The starting design was a 118-residue nanobody against a DUF1566 domain-containing protein from Burkholderiaceae. It had no reliable modelled position on the target, so none of its contacts could be assigned. All structures and binding effects here were model predictions, and experiments might show something different.

Target sequence: MTAVTLEQIEAKQQTLSADHAHMSELIEQFKAQSRATEFRLDSVTIPMAPSERCAGPVLADDGSLSHYLILMSVSHEDMNWQAAGEHAEKLGGKRPDAQEGSLLRANLRHMLKDSGAFWLDEEYPDDSAYALCQFFFYGFQSDDRKSASLCAVVVRRFIPSVI

Starting nanobody: EVQLQASGGGLVQPGGSLRLSCAASGITYDLSARSWYRQAPGKQREVVATIFGRDLTLYQDSVEGRFTISRDMAKNTVYLQMNSLKPEDTAVYFCNAEKYGTGVTEYWGQGTQVTVSS

Backbone model:
Amino acid sequence: MTAVTLEQIEAKQQTLSADHAHMSELIEQFKAQSRATEFRLDSVTIPMAPSERCAGPVLADDGSLSHYLILMSVSHEDMNWQAAGEHAEKLGGKRPDAQEGSLLRANLRHMLKDSGAFWLDEEYPDDSAYALCQFFFYGFQSDDRKSASLCAVVVRRFIPSVI
Amino acid sequence: EVQLQASGGGLVQPGGSLRLSCAASGITYDLSARSWYRQAPGKQREVVATIFGRDLTLYQDSVEGRFTISRDMAKNTVYLQMNSLKPEDTAVYFCNAEKYGTGVTEYWGQGTQVTVSS
């Protein structure tokens, strides 16, 4: 049996104090990891023509609102990629990008055709003779030669103002 | 007018390989789905493999891992590489093309016979 010294008691007290400070730091780190967050989407009124439909919000990679996507038209006739871009510009819109193409297919399926594909506003990464396209029926994306004839879907973006 | 021409069939021993080709003319690569079907004597025609667009593929369970569908976009040609062939693969093989991936078959090639002898 060994007697307890004041030095032993004080050393243990210092260790407990250091451990307490370390635990407090860990608790604050855990609280920061666990803090609730929120996503807020304000109400908005979007002026649209009678033939237009809203496909919903498009989010940026950081989760913030980028814009609302508005379907303007679905062409009756197929055309090549360049012509689809020119057609869209004449109507005051653009070909949808790949994200927008997926959103149209998900939310406005009933406004789209039952077959074929529509042009996307993106080139195939490894060969610029090809551009991306969105299938109507199957719901997935692929690519085709820009000279091929596919549907021209025209969209516009609505960015809510502060006022 | 669309024309599909299948070729590459033949007689092969079990475990052997064949490569079928389906050249298309009168149509561009704006068709979204190209398929191989087969029909054994006395049976209904069944889908074997489909390629959507450039490289999205789907296979019948019985051929997955043994058969590979692919396409050459520049040659407007679809291939079926058949490996590890079994007697039950014996059939007339047909290629088809569907406009824009409708699920509705629009164009058929003539059949090519594949025979796997036991």
């Amino acid at each position: 049996m060994t007697a307890v010294t004041l030095e032993q008691i004080e050393a243990k007290q210092q260790t407990l104090s250091a451990d307490h400070a370390h635990m407090s730091e860990l608790i604050e780190q855990f609280k920061a990891q666990s803090r609730a967050t929120e996503f807020r989407l304000d109400s908005v009124t979007i002026p649209m023509a009678p033939s237009e439909r809203c496909a919903g919000p498009v989010l940026a990679d950081d989760g913030s609102l980028s814009h609302y996507l508005i379907l303007m038209s679905v062409s009756h006739e197929d055309m090549n990629w360049q012509a689809a871009g020119e057609h869209a510009e004449k109507l005051g819109g653009k070909r949808p990008d790949a994200q927008e193409g997926s959103l149209l297919r998900a939310n406005l399926r009933h406004m789209l055709k039952d077959s074929g594909a529509f042009w996307l506003d993106e080139e195939y990464p490894d060969d610029s003779a090809y551009a991306l396209c969105q299938f109507f029926f199957y719901g997935f994306q692929s690519d085709d030669r820009k000279s091929a004839s596919l549907c021209a879907v025209v969209v516009r973006r609505f960015i809510p103002s502060v006022i | 007018e669309v024309q599909l021409q299948a070729s590459g069939g033949g007689l092969v021993q079990p475990g052997g390989s064949l490569r079928l080709s389906c050249a298309a003319s009168g149509i561009t690569y704006d068709l979204s789905a190209r398929s191989w079907y087969r029909q054994a004597p006395g049976k209904q025609r069944e889908v074997v493999a489909t390629i959507f667009g450039r490289d999205l593929t789907l296979y019948q369970d019985s051929v997955e891992g043994r058969f590979t569908i692919s396409r050459d976009m520049a040659k407007n040609t679809v291939y079926l590489q058949m490996n590890s062939l079994k007697p039950e693969d014996t059939a007339v093989y047909f290629c088809n093309a569907e406009k824009y991936g409708t699920g509705v078959t629009e164009y058929w090639g003539q059949g090519t016979q594949v025979t796997v002898s036991s």

Residues are numbered sequentially along each chain, not by an antibody scheme. All mutations were in the nanobody, and each mutant was made from and compared with the working design, the best one up to that point.

## Mutant 1

S32→T in CDR1 was combined with G53→W and R54→G in CDR2, at positions with no known contacts. The predicted effect was negative. The nanobody still had no settled position, so contacts could not explain the result, and the mutations were dropped.

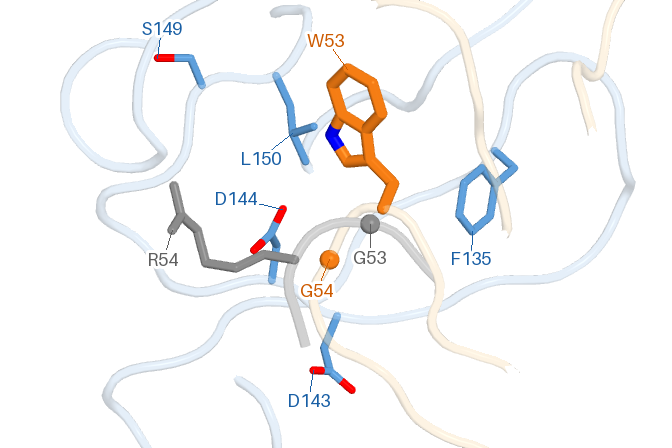
G53→W and R54→G with target F135, D143 and D144, the old binder overlaid on the new pose; old side chains are gray, new ones orange and target residues blue. In every panel, a dashed line is a polar contact in that particular model; a bond that most other predictions lack is treated as absent in the text.

## Mutant 2

L31→Y replaced a CDR1 leucine, which had no assigned partner, with a larger aromatic residue. This had a negative predicted effect and was not kept. With the placement still uncertain, no structural reason could be given.

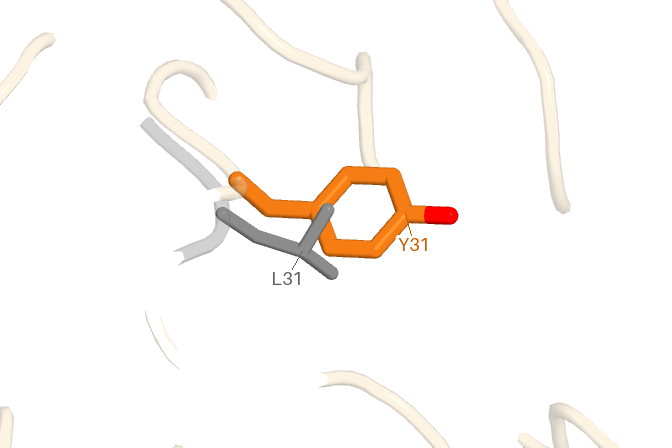
L31→Y, with no target residue near enough to draw.

## Mutant 3

F52→Y, R54→D and L56→F added a hydroxyl, reversed a charge and introduced a ring in CDR2. None of the old residues had defined contacts. Together their predicted effect was negative. No dependable interface appeared to explain why, and the starting design stayed in place.

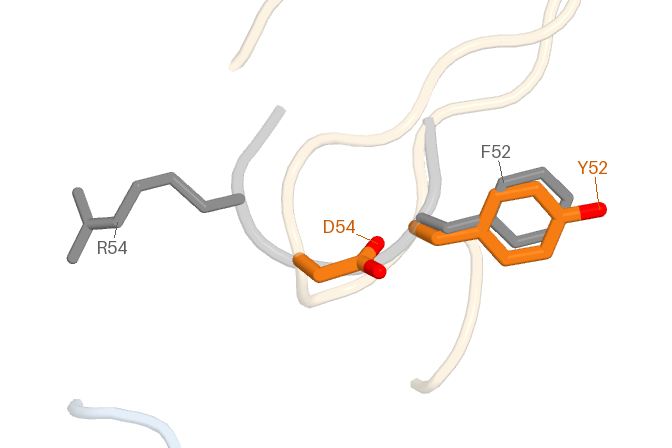
R54→D and F52→Y, the old binder overlaid on the new pose, with no target residue in range.

## Mutant 4

Y100→S cut a CDR3 tyrosine with no established contacts down to a small polar residue. The predicted effect on binding was negative, and the tyrosine stayed. Neither version docked convincingly, leaving the cause open.

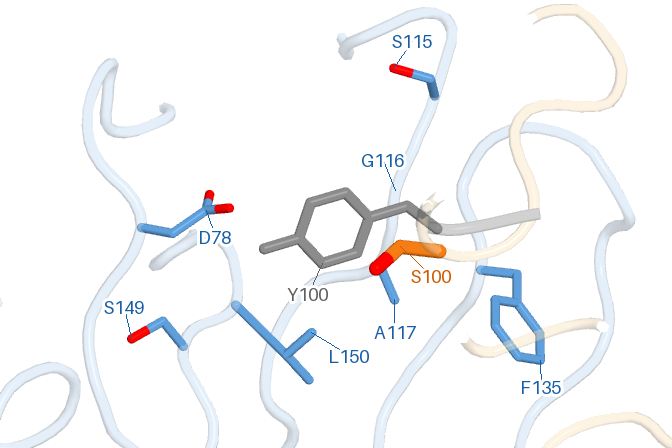
Y100→S with target S115, G116, A117 and F135.

## Mutant 5

D30→N removed a negative charge from CDR1 while preserving the side chain's shape. The aspartate had no identifiable partner. The predicted effect was positive, and this mutant became the working design.

The nanobody now took up a defined position, with N30 resting against target D144 and hydrogen bonding to it, including through the backbone. An aspartate there would probably have been repelled by D144, whereas a neutral amide can donate a hydrogen bond.

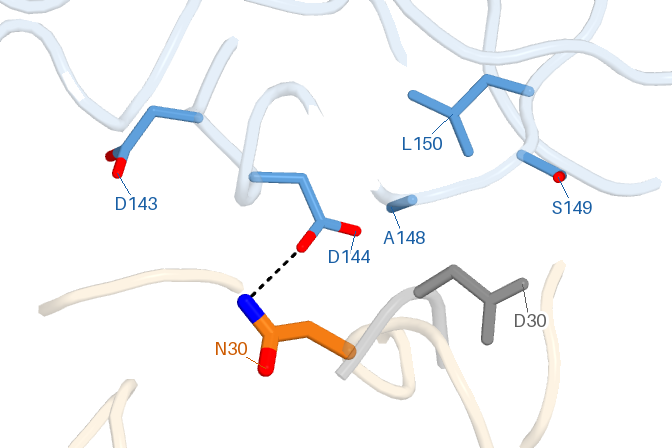
D30→N with target D143, D144 and L150.

## Mutant 6

S32→F in CDR1 was paired with G101→L in CDR3. S32 had lain against target F135, while G101 had only grazed the target loop residues D114, S115, G116 and F137. The predicted effect was strongly negative, and both were discarded.

The defined pose disappeared. Phenylalanine may have been too large beside F135, or leucine poorly suited to a largely polar loop, but the two effects could not be separated.

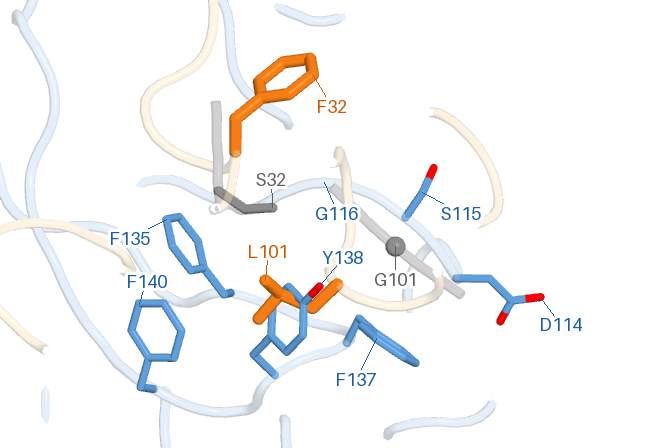
G101→L and S32→F overlaid on the earlier pose, with target D114, S115, F135 and F137.

## Mutant 7

F52→W enlarged a CDR2 ring that sat against target Y138 and F140. Its predicted effect was positive, so the tryptophan was carried forward.

W52 kept both partners, and nanobody L31 gained contact with target F135 and L150. The broader indole ring probably covered the aromatic pair more fully and may have adjusted how CDR1 was seated.

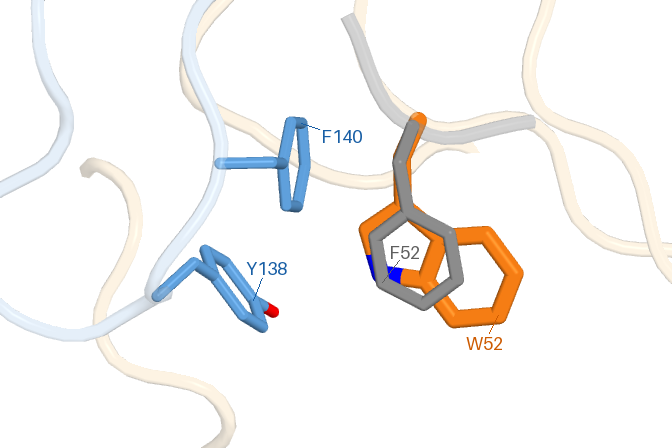
F52→W with target Y138 and F140.

## Mutant 8

This mutant carried L31→R and A33→S in CDR1, plus G103→M in CDR3. L31 had nestled among target A117, C133, F135 and L150. A33 had brushed target Y138, and G103 had brushed F137 and Y138. A large negative effect was predicted, and the set was dropped.

The model could no longer place the nanobody reliably. Putting a charge into the hydrophobic patch around position 31 was a plausible cause, though the other mutations may have contributed.

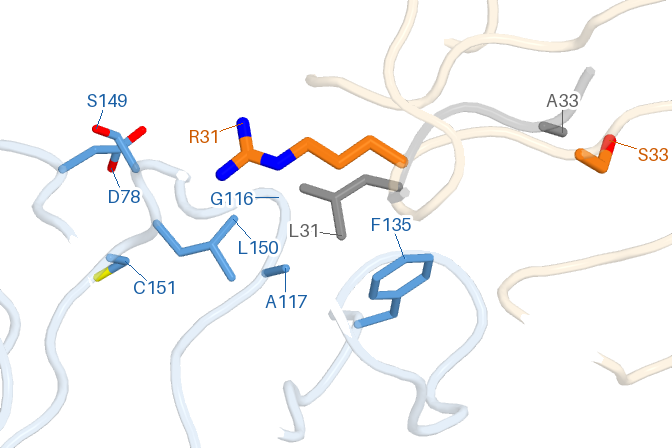
L31→R and A33→S with target A117, F135 and L150.

## Mutant 9

N30→R replaced the asparagine that touched target D144 and shared a backbone hydrogen bond with it. The predicted effect was sharply negative, and N30 stayed.

Although arginine could in principle pair with an aspartate, the pose was lost. The site probably lacked room for such a long side chain, whatever its charge.

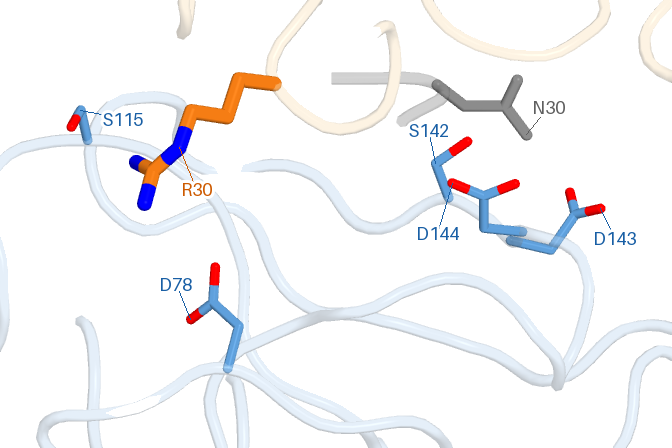
N30→R overlaid on the earlier pose, with target S142, D143 and D144.

## Mutant 10

N30→H and L31→Y put rings at adjacent CDR1 positions. N30 had engaged target D144, and L31 had contacted target A117, C133, F135 and L150. For the pair, the predicted effect was strongly negative, and neither was adopted.

No stable placement remained. Histidine might have crowded position 30, as arginine seemed to, but this mutant alone could not assign the loss to either residue.

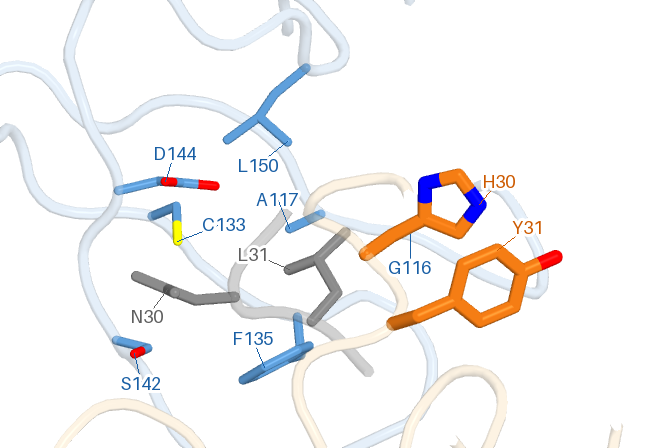
L31→Y and N30→H overlaid on the earlier pose, with target A117, F135, D144 and L150.

## Mutant 11

L31→Y, L56→I and Y100→R altered one residue in each CDR. L31 had sat in the target's A117, C133, F135 and L150 patch, and L56 against target F140. Y100 had lain on target G116, with a hydrogen bond between their backbones. The combination had a positive predicted effect, and all three entered the working design.

Y31 contacted target G116, A117, F135 and L150, while I56 stayed on F140. R100 lay against target F137 and Y138, where arginine's flat, charged end could suit the aromatic rings. Y31 may have filled space that Y100 vacated at G116, which could explain why L31→Y had not helped in mutants 2 and 10, both of which retained Y100. No single mutation could be credited from this result.

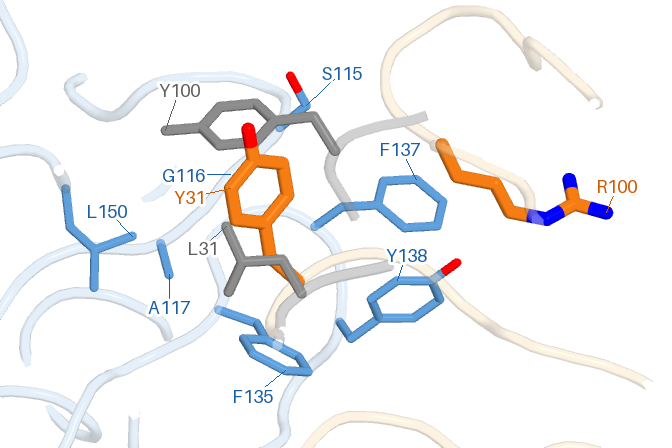
L31→Y and Y100→R with target G116, F135, F137 and Y138.

## Mutant 12

W52→F and R54→K in CDR2 were joined by E98→R in CDR3. W52 had covered target Y138 and F140, and E98 had been at the edge of Y138. R54 had leaned on target Y124, with a backbone hydrogen bond to S142 and a salt bridge to D143. The predicted effect was negative by a wide margin, so the working design stood.

The interface was no longer defined. Undoing the gain from mutant 7 likely played a part, though shortening residue 54 or reversing the charge at 98 could also have mattered.

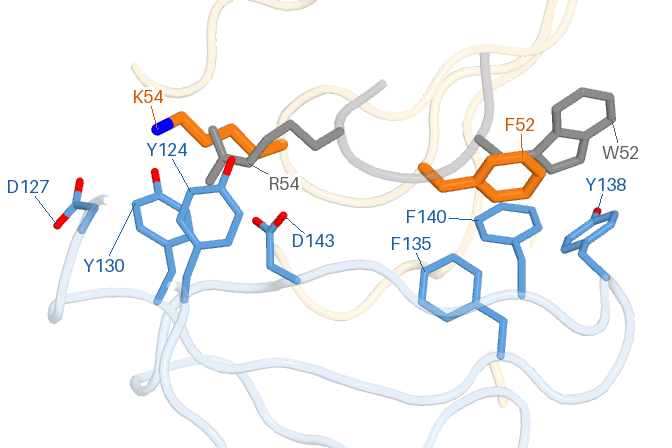
R54→K and W52→F with target Y124, Y138, F140 and D143.

## Mutant 13

G101→K added a long, positively charged side chain where CDR3 had only skimmed target S115. The predicted effect was positive, and the lysine was retained.

K101 formed a salt bridge with target D78 and ran alongside S115 and G116. It probably helped by reaching an acidic partner that neither glycine nor the leucine of mutant 6 could pair with.

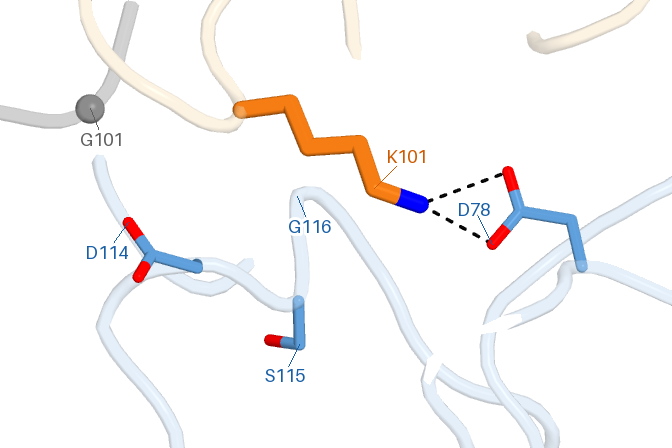
G101→K with target D78, D114, S115 and G116, the old binder overlaid on the new pose.

## Mutant 14

T28→I and N30→V made CDR1 more hydrophobic. T28 had been in marginal contact with target D144, A148 and S149, while N30 had rested on D144 and hydrogen bonded to it. A positive effect was predicted, and both were carried forward.

I28 had no consistent target contact. V30 gave up the hydrogen bonds but fitted against target F135 and D144. Elsewhere, nanobody E98 settled onto target Y138, and nanobody T102 left target D114. Valine's contacts made it the likelier contributor, although it was not tested alone. A compact, uncharged side chain seemed to matter more at position 30 than hydrogen bonding.

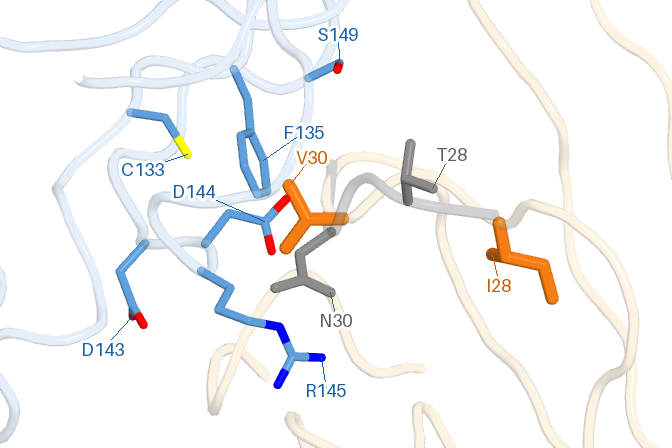
N30→V and T28→I with target F135, D144 and S149.

## Mutant 15

Y31→L restored the original leucine in place of a tyrosine that spanned target G116, A117, F135 and L150. The reversion's predicted effect was strongly negative, and Y31 stayed.

L31 reached only target C133 and F135. Nanobody W52 picked up F135, but V30 lost it, and E98 no longer sat against target Y138. This single mutation showed that the model preferred tyrosine in this background, probably because it filled the patch and supported the surrounding contacts.

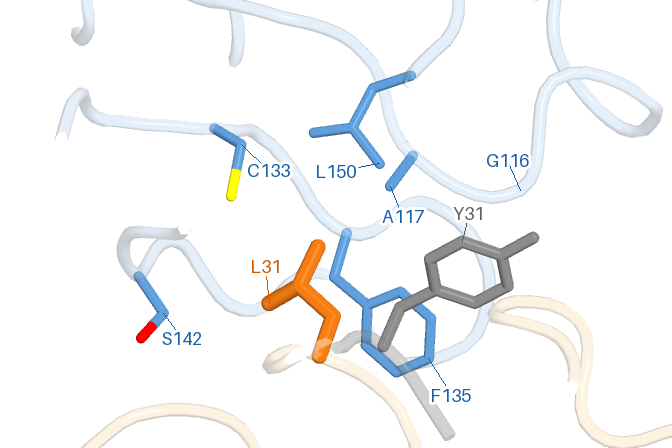
Y31→L with target G116, C133, F135 and L150.

## Mutant 16

Y31→R exchanged the same tyrosine, with its contacts to target G116, A117, F135 and L150, for a long, charged residue. The predicted effect was large and negative, so it was not kept.

The nanobody lost its defined position. As mutant 8 had hinted, this mostly nonpolar patch seemed unable to accommodate a charge.

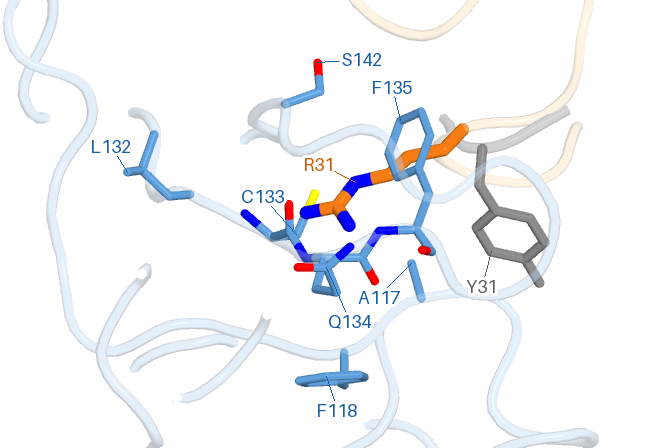
Y31→R overlaid on the earlier pose, with target A117, C133 and F135.

## Mutant 17

Y31→K, G53→L and E98→H changed all three CDRs. Y31 had occupied the patch around target F135, and G53 had lightly touched target F135 and S142. E98 had lain against target Y138 and hydrogen bonded to it. Their joint predicted effect was strongly negative, and all were dropped.

No trustworthy pose was found. Lysine probably shared arginine's problem at position 31, though added bulk at 53 and the loss of E98 could not be ruled out.

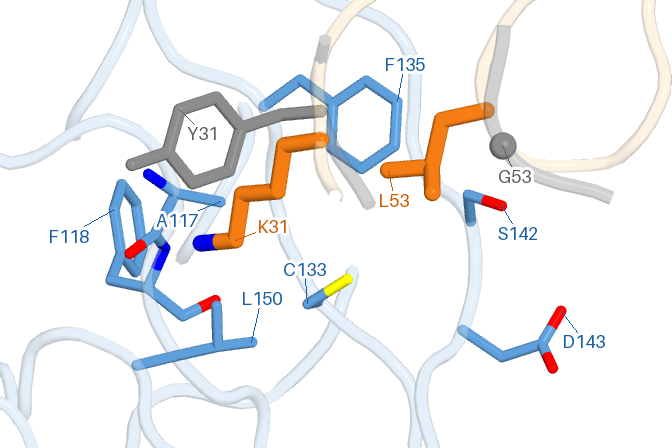
Y31→K and G53→L overlaid on the earlier pose, with target A117, F135, S142 and L150.

## The final design and what the target favored

Mutant 14 was the best design overall. Relative to the start it carried T28→I, D30→V, L31→Y, F52→W, L56→I, Y100→R and G101→K. Its predicted binding was far better, and its interface was modelled with confidence.

Final nanobody: EVQLQASGGGLVQPGGSLRLSCAASGIIYVYSARSWYRQAPGKQREVVATIWGRDITLYQDSVEGRFTISRDMAKNTVYLQMNSLKPEDTAVYFCNAEKRKTGVTEYWGQGTQVTVSS

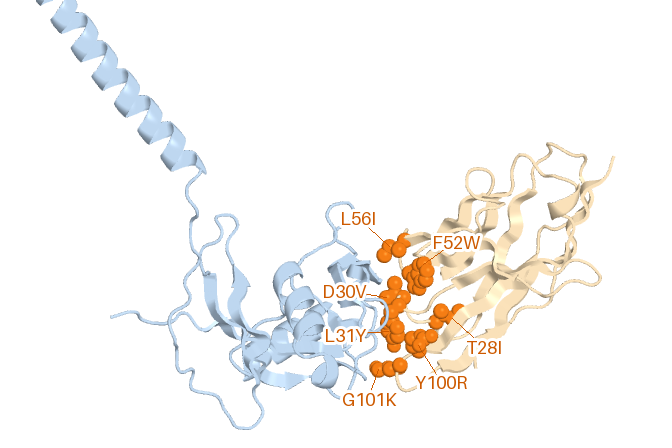
The final complex, with the target pale blue, the nanobody pale orange and side chains that differ from the start as orange spheres.

The predictions favored covering the target's aromatic and hydrophobic surface, across its strands and adjoining loops. In CDR1, that meant a compact, neutral residue at 30 beside target F135 and D144, and tyrosine at 31 over G116, A117, F135 and L150. Tyrosine was favored only in designs that also had I56 and R100. In CDR2, tryptophan at 52 suited target Y138 and F140, with aliphatic I56 also on F140.

Charged nanobody residues sat around this core. K101 paired with target D78 and touched D114, while R54 paired with D143 and hydrogen bonded to Y124 and S142. E98 hydrogen bonded to target Y138, and R100 lay against F137. Nanobody A33 and framework M73 added contacts with target Y138 and Y130, respectively. Of these positions, only 101 had its final residue supported by a single mutation.

The predictions argued against aspartate or arginine at nanobody position 30, and against a positive charge at 31 or a return to leucine once tyrosine was established. Bulky residues at 32, 53 and 103 and replacements of R54 or E98 also fared poorly, but only ever in combinations, so those warnings were less certain.